# Changing a nanobody one side chain at a time

The target is a chemoreceptor zinc-binding domain-containing protein from Halothiobacillus.

Target sequence: MTASHSTKAKTFDYDQFINEFEEVTYWHFAWYSQIMAALLFDQSKHIQGHHDCKFGQFLDRTEIPPELKTEFDAVRNLHKQMHESASALIASRNDSKEVEEEIFQEFSELQSLFAAACNALLRVAITRFAKQS

Starting nanobody, numbered sequentially along its chain: EVQLVESGGGLVQAGESLRLSCAASGSISNILYSGWYRQPPGKQREGVAAILKDGITFYAESVKGRFAISKANAKNTVYLQMNSLRPEDTAVYYCKVFKNLRSYWGQGTQVTVSS

Here is the predicted structure of the unmutated complex.
């Protein structure tokens, strides 16, 4: 009986994708908040590589259909940049206030663009899911 | 290092259009994102529009449907088409590109919308 379900594995499961994507974005938004808190309160924080966090692992294991490629690639690029920027921020927090303030502002803008890109991907996936039914 | 030069600003009447250009000294095809920002008189600089490496665009709510950001990678130029201009669009407009963990800014170009 389980073998018959495996024959349908080639069809992209939009519902599963949407559910998993919502979960990993929640954790990545929490990650952003933890980075900002660590910087504000001068706390030590280990920055995972962008392939090692839950969001990055989701990106690496997901084979997406062509109609999601543009939005998915944008999310992947911004996610990688956020990890690189977070690492640079933690490393440079002993720099002058002017340098640190500018880096803080850029990191906040990256988060806004990342969130917007995540919303764009989600909208395309939801639209495609609705058309499937 | 990327140098940016904005052009296309000026004085116009409400309802008219302007097209701003931002010429870059290097390739913009592989930058993470670029955008337009504006600083109205007596106010803080605010984001207007952004375009990602992948071509996806985002807009401030106040300009949606009126402004359009685009880029021409072959010309190393980012554009802002501004239609149906309003007096509240009056500001100095700045171009920015984000590359290699750094932001590069243009000098700004004045846009003044009368009446």
């Amino acid at each position: 009986m389980t073998a018959s379900h495996s024959t349908k594995a080639k069809t992209f499961d939009y519902d599963q994708f949407i559910n998993e994507f919502e979960e990993v974005t929640y954790w990545h938004f929490a990650w952003y908040s933890q980075i900002m808190a660590a910087l504000l309160f001068d706390q030590s924080k280990h920055i995972q590589g962008h392939h090692d966090c839950k969001f990055g692992q989701f990106l690496d294991r997901t084979e997406i259909p062509p109609e999601l490629k543009t939005e998915f690639d944008a999310v992947r690029n911004l996610h990688k940049q956020m990890h690189e920027s977070a690492s640079a921020l933690i490393a440079s927090r002993n720099d002058s206030k002017e340098v640190e303030e500018e880096i803080f502002q850029e990191f906040s803008e990256l988060q806004s663009l990342f969130a917007a890109a995540c919303n764009a991907l989600l909208r395309v996936a939801i639209t495609r899911f609705a058309k499937q039914s | 290092e990327v140098q940016l030069v904005e052009s296309g600003g000026g004085l116009v009447q409400a309802g008219e259009s302007l097209r701003l250009s931002c010429a870059a000294s290097g390739s913009i095809s592989n930058i993470l994102y670029s955008g337009w920002y504006r600083q109205p008189p007596g106010k803080q600089r605010e984001g207007v529009a952004a375009i990602l490496k992948d071509g996806i665009t985002f807009y401030a709510e106040s300009v949606k449907g009126r402004f359009a950001i685009s880029k021409a990678n072959a010309k190393n130029t980012v554009y802002l088409q501004m239609n149906s201009l309003r007096p509240e669009d009056t500001a100095v407009y700045y171009c920015k590109v984000f590359k290699n963990l750094r932001s590069y800014w243009g000098q700004g170009t004045q846009v003044t919308v009368s009446s």

All structures and binding effects described here come from computed predictions, not measurements.

## 1. Position 58

What should we expect from changing the nanobody's phenylalanine 58 to leucine? Binding is expected to weaken, so the starting design remains our baseline, the best so far. In CDR2, Phe58 rests against the target's Ala116 and Ala117, while leucine reaches only Ala116. Alanines leave a helix surface open, and a broad ring probably covers it better.

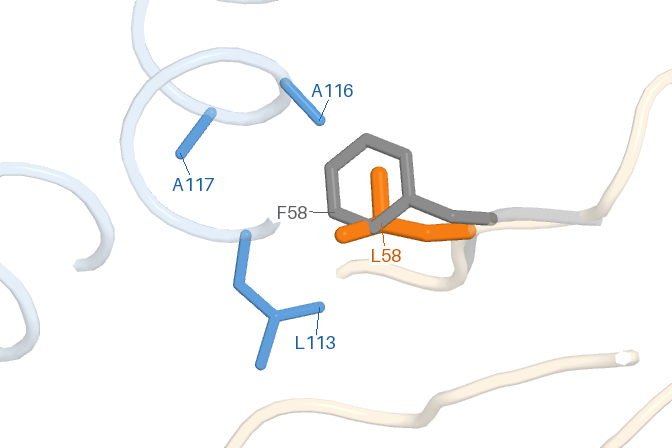
Phenylalanine 58 to leucine, with the old side chain gray, the new one orange, and target residues Leu113, Ala116 and Ala117 blue. Dashes in these pictures mark polar contacts in a single prediction; the discussion ignores those that don't recur across predictions.

## 2. Position 53

Is the lysine 53 to serine mutant going to bind worse? Yes, far worse by prediction. Either side chain at this CDR2 position only grazes the target's Asn77. Elsewhere, the nanobody's Phe98 leaves the target's Gln81, and its Asp54 is no longer close to the like charge of the target's Asp73. These shifts do not readily explain so large a loss.

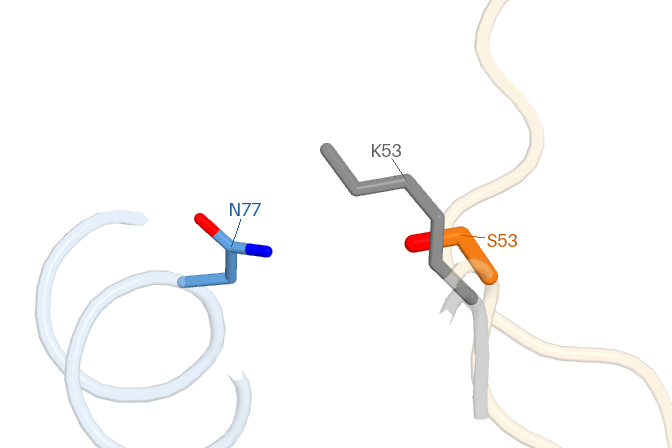
Lysine 53 to serine, with the target's Asn77.

## 3. Position 33

Which binds more tightly, the tyrosine 33 to threonine mutant or the baseline? The baseline, by a wide predicted margin. Tyr33, in CDR1, hydrogen-bonds to the target's Glu106 and lies against Glu109 and Leu113. Threonine also has a hydroxyl, but presumably holds it too near the backbone to do that job. The mutant cannot be placed reliably, so its contacts are unknown.

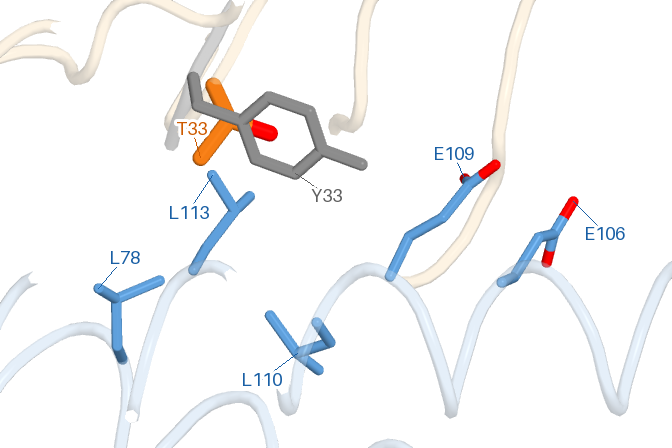
Tyrosine 33 to threonine, with the target's Leu78, Glu106, Glu109, Leu110 and Leu113.

## 4. Position 33

Will the target be held less tightly after changing tyrosine 33 to lysine? Yes, much less tightly in the model. Lysine forms salt bridges with the target's Glu106 and Glu109 and touches Leu110 and Leu113, while other CDR1 and CDR2 contacts rearrange around the target's Ala74 and Leu78. Opposite charges look attractive, but burying them costs their contact with water, and a flexible chain may replace a rigid ring poorly.

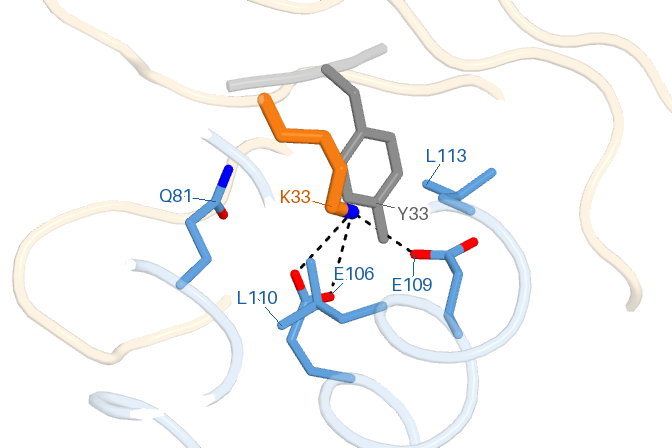
Tyrosine 33 to lysine, with the target's Gln81, Glu106, Glu109, Leu110 and Leu113.

## 5. Position 98

Is changing phenylalanine 98 to methionine favorable or unfavorable? It is predicted to be unfavorable. Phe98, in CDR3, sits against the target's Gln81 and Glu106, and methionine keeps only Glu106. The nanobody's Tyr33 gains a hydrogen bond to the target's Glu109, but that does not compensate. A flat ring may fill this space better than a thin chain.

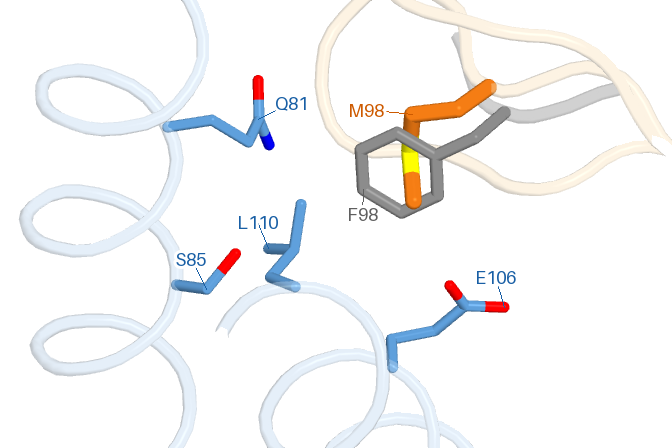
Phenylalanine 98 to methionine, with the target's Gln81, Ser85, Glu106 and Leu110.

## 6. Position 32

What is the likely effect of changing leucine 32 to valine? Binding is expected to improve, and this mutant becomes the baseline. Leu32, in CDR1, touches the target's Asn77, Leu78 and Gln81, whereas valine touches only Gln81. The nanobody's Phe98 also leaves Gln81 and now lies against the target's Glu106 and Leu110. Lost contacts hardly explain a gain, though the smaller side chain may let its neighbors settle more comfortably.

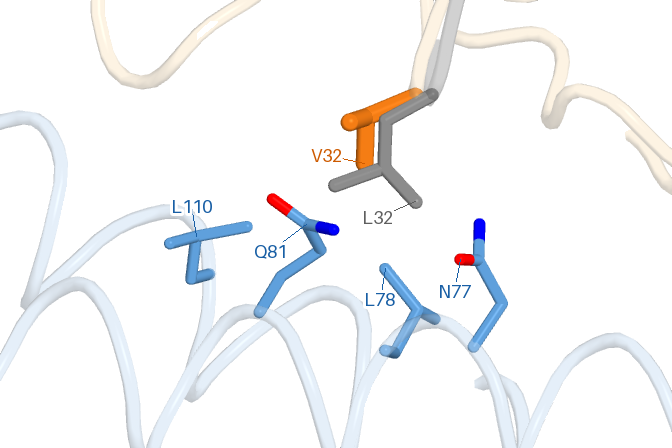
Leucine 32 to valine, with the target's Asn77, Leu78, Gln81 and Leu110.

## 7. Position 98

Does the phenylalanine 98 to asparagine mutant bind worse than this baseline? Yes, the prediction is worse. Asparagine trades the ring's packing against the target's Glu106 and Leu110 for a hydrogen bond to Glu106. The nanobody's Asp54 and Leu101 also lose touch with the target's Asp73 and Glu84, respectively. Together with methionine, this suggests that aromatic bulk matters here more than a polar bond.

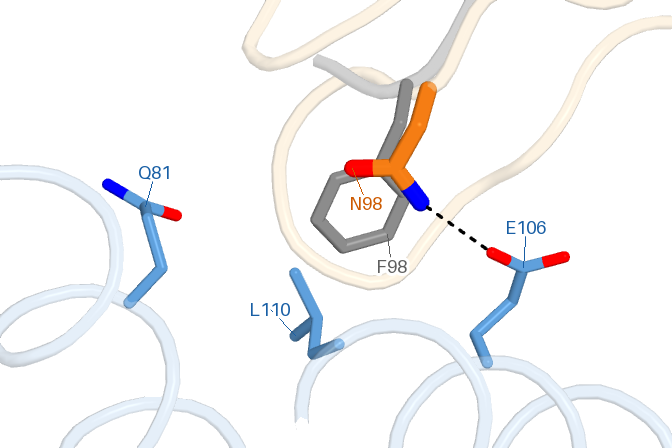
Phenylalanine 98 to asparagine, with the target's Gln81, Glu106 and Leu110.

## 8. Position 33

Between the tyrosine 33 to aspartate mutant and the baseline, which binds more tightly? The baseline is predicted to, by far. No dependable binding arrangement emerges for the mutant. The change removes the ring and its hydrogen bond to the target's Glu106, and would probably put a negative charge near both Glu106 and Glu109.

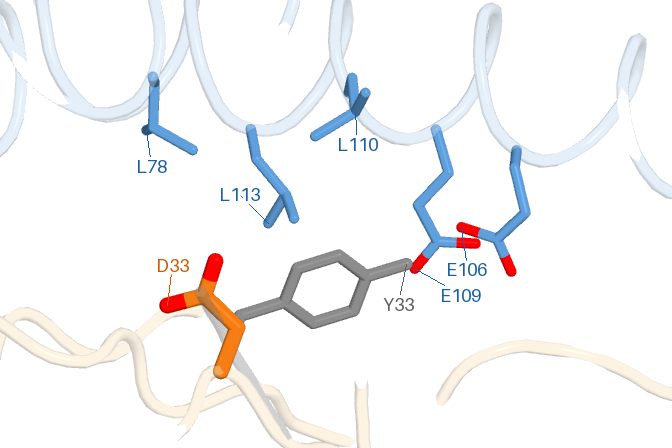
Tyrosine 33 to aspartate, laid onto the earlier design's pose, with the target's Leu78, Glu106, Glu109, Leu110 and Leu113.

## 9. Position 103

Will changing serine 103 to tyrosine loosen the hold on the target? Yes, greatly, according to the model. Ser103, in CDR3, hydrogen-bonds to the target's Glu106. Tyrosine presses against that residue and bonds to its backbone, while the nanobody's Tyr33 loses its hydrogen bond to Glu106 and Phe98 loses its packing there. The large ring seems to disturb a cluster of neighboring contacts.

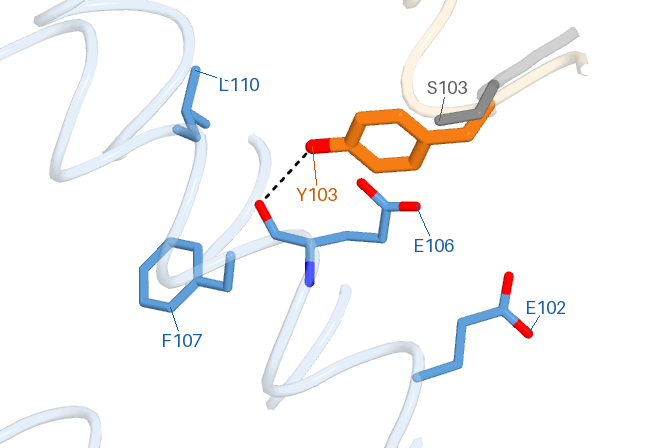
Serine 103 to tyrosine, with the target's Glu102, Glu106, Phe107 and Leu110.

## 10. Position 54

Does changing aspartate 54 to glutamate help or hurt? It is predicted to help, and the change joins Val32 in the baseline. Both side chains, in CDR2, lie against the target's Asp73 and Ala74, but only aspartate brings its negative charge close to that of Asp73. Glutamate's extra carbon plausibly moves the charge away while preserving the packing.

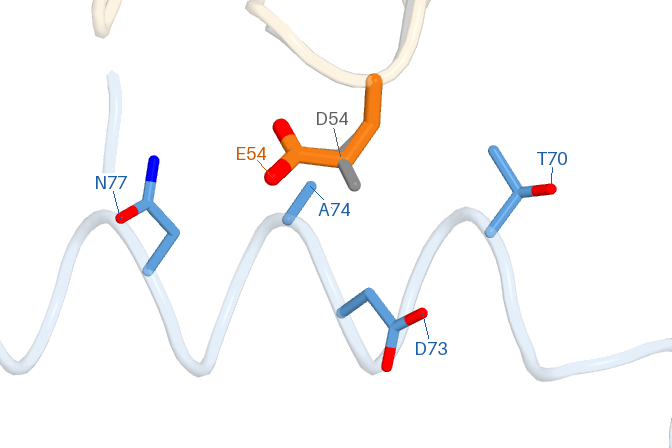
Aspartate 54 to glutamate, with the target's Thr70, Asp73, Ala74 and Asn77.

## 11. Position 33

What effect should changing tyrosine 33 to asparagine have? Binding is expected to fall sharply. Asparagine still touches the target's Leu113, but loses the hydrogen bond to Glu106 and the packing against Glu109. Whether small, polar or charged, each replacement suggests that this site needs tyrosine's combination of reach, ring and hydroxyl.

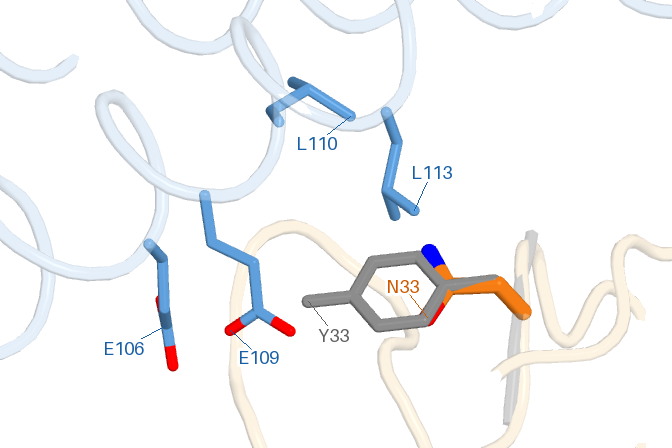
Tyrosine 33 to asparagine, with the target's Glu106, Glu109, Leu110 and Leu113.

## 12. Position 54

Is the glutamate 54 to serine mutant a worse binder? Yes, it is predicted to be far worse. Glutamate fits against the target's Asp73 and Ala74, while serine merely brushes Thr70 and Ala74. Removing the negative charge is therefore not enough, and the side chain probably needs length to keep its contact with the helix.

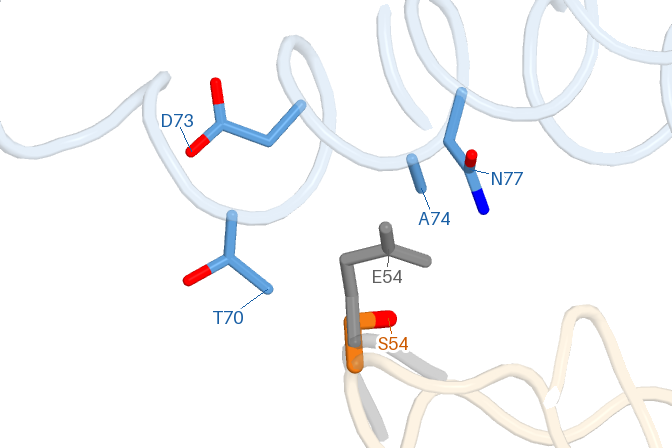
Glutamate 54 to serine, with the target's Thr70, Asp73, Ala74 and Asn77.

## 13. Position 54

Which holds the target more tightly, the glutamate 54 to phenylalanine mutant or the baseline? The baseline, and the predicted gap is large. The mutant's placement is too uncertain to read contacts from it. Length alone does not seem to suffice, and a rigid, nonpolar ring may fit badly where glutamate meets the target's Asp73 and Ala74.

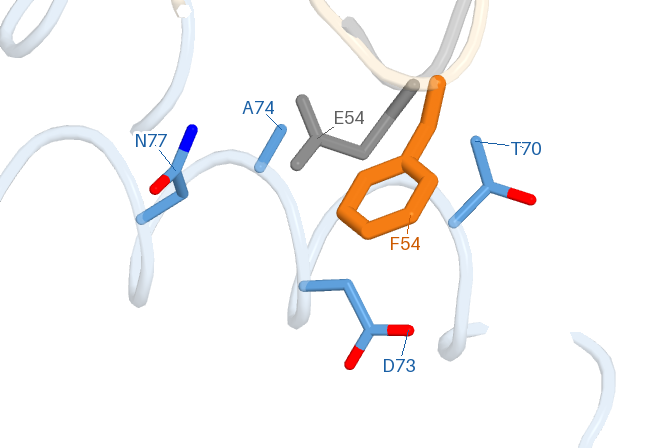
Glutamate 54 to phenylalanine, laid onto the earlier design's pose, with the target's Thr70, Asp73, Ala74 and Asn77.

## 14. Position 52

Will the target be bound less tightly after changing leucine 52 to alanine? No, about equally by prediction, and the baseline keeps its leucine. Leu52, in CDR2, leans on the target's Leu78, whereas alanine makes no lasting contact. Meanwhile, the nanobody's Phe58 picks up the target's Leu113. Either the leucine contributes little or this new contact offsets its loss.

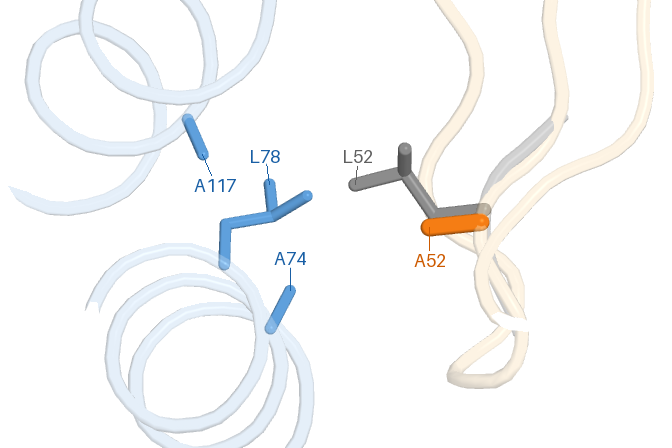
Leucine 52 to alanine, with the target's Ala74, Leu78 and Ala117.

## 15. Position 103

Is changing serine 103 to leucine favorable or unfavorable? The prediction is unfavorable. Leucine touches the target's Glu102 and Glu106 but cannot make serine's hydrogen bond to Glu106, and the nanobody's Tyr33 loses its packing against the target's Glu109. As with tyrosine, a larger side chain appears to unsettle a spot suited to a small hydroxyl-bearing one.

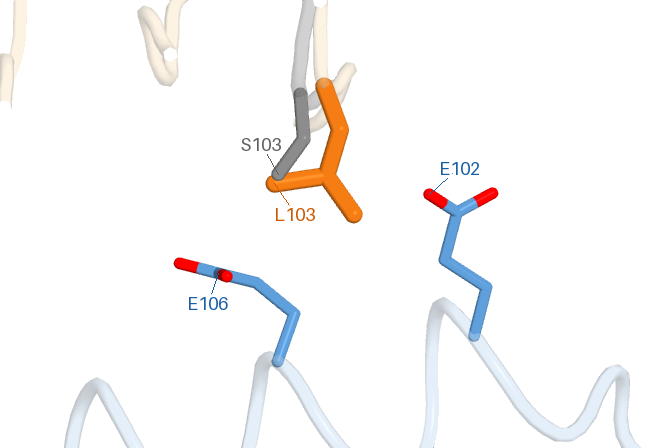
Serine 103 to leucine, with the target's Glu102 and Glu106.

## What the predictions favor

The best design carries leucine 32 to valine and aspartate 54 to glutamate. Its interface is modelled with confidence, and it is predicted to bind better than the starting nanobody.

Final sequence: EVQLVESGGGLVQAGESLRLSCAASGSISNIVYSGWYRQPPGKQREGVAAILKEGITFYAESVKGRFAISKANAKNTVYLQMNSLRPEDTAVYYCKVFKNLRSYWGQGTQVTVSS

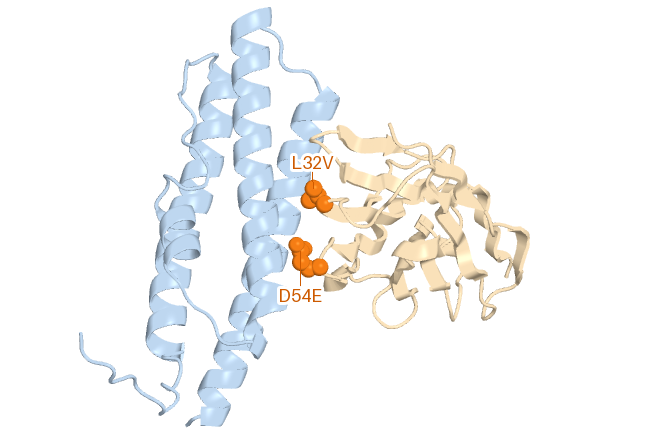
The final complex, with the target pale blue, the nanobody pale orange, and the changed side chains, Val32 and Glu54, as orange spheres.

What does this target want from a binder? The predictions favor a close fit around its Glu106 and Glu109. The nanobody supplies Tyr33 for both packing and hydrogen bonding, an aromatic Phe98, and a small, polar Ser103. Its Lys96 forms salt bridges with both glutamates, and its framework Tyr37 hydrogen-bonds to Glu109, though neither was varied.

Elsewhere, the models prefer a ring at nanobody position 58 over the target's Ala116 and Ala117, compact valine at 32, and glutamate at 54, which packs without crowding the charge of the target's Asp73. They also favor keeping Lys53, for unclear reasons, while position 52 tolerates alanine. The nanobody's Ile56 and Leu101 add packing whose worth is untested.

The predictions argue against giving up the rings at 33, 58 and 98, enlarging position 103, or putting a very short or bulky aromatic side chain at 54. A new salt bridge or hydrogen bond is no assurance of a gain when it displaces a side chain that already fits.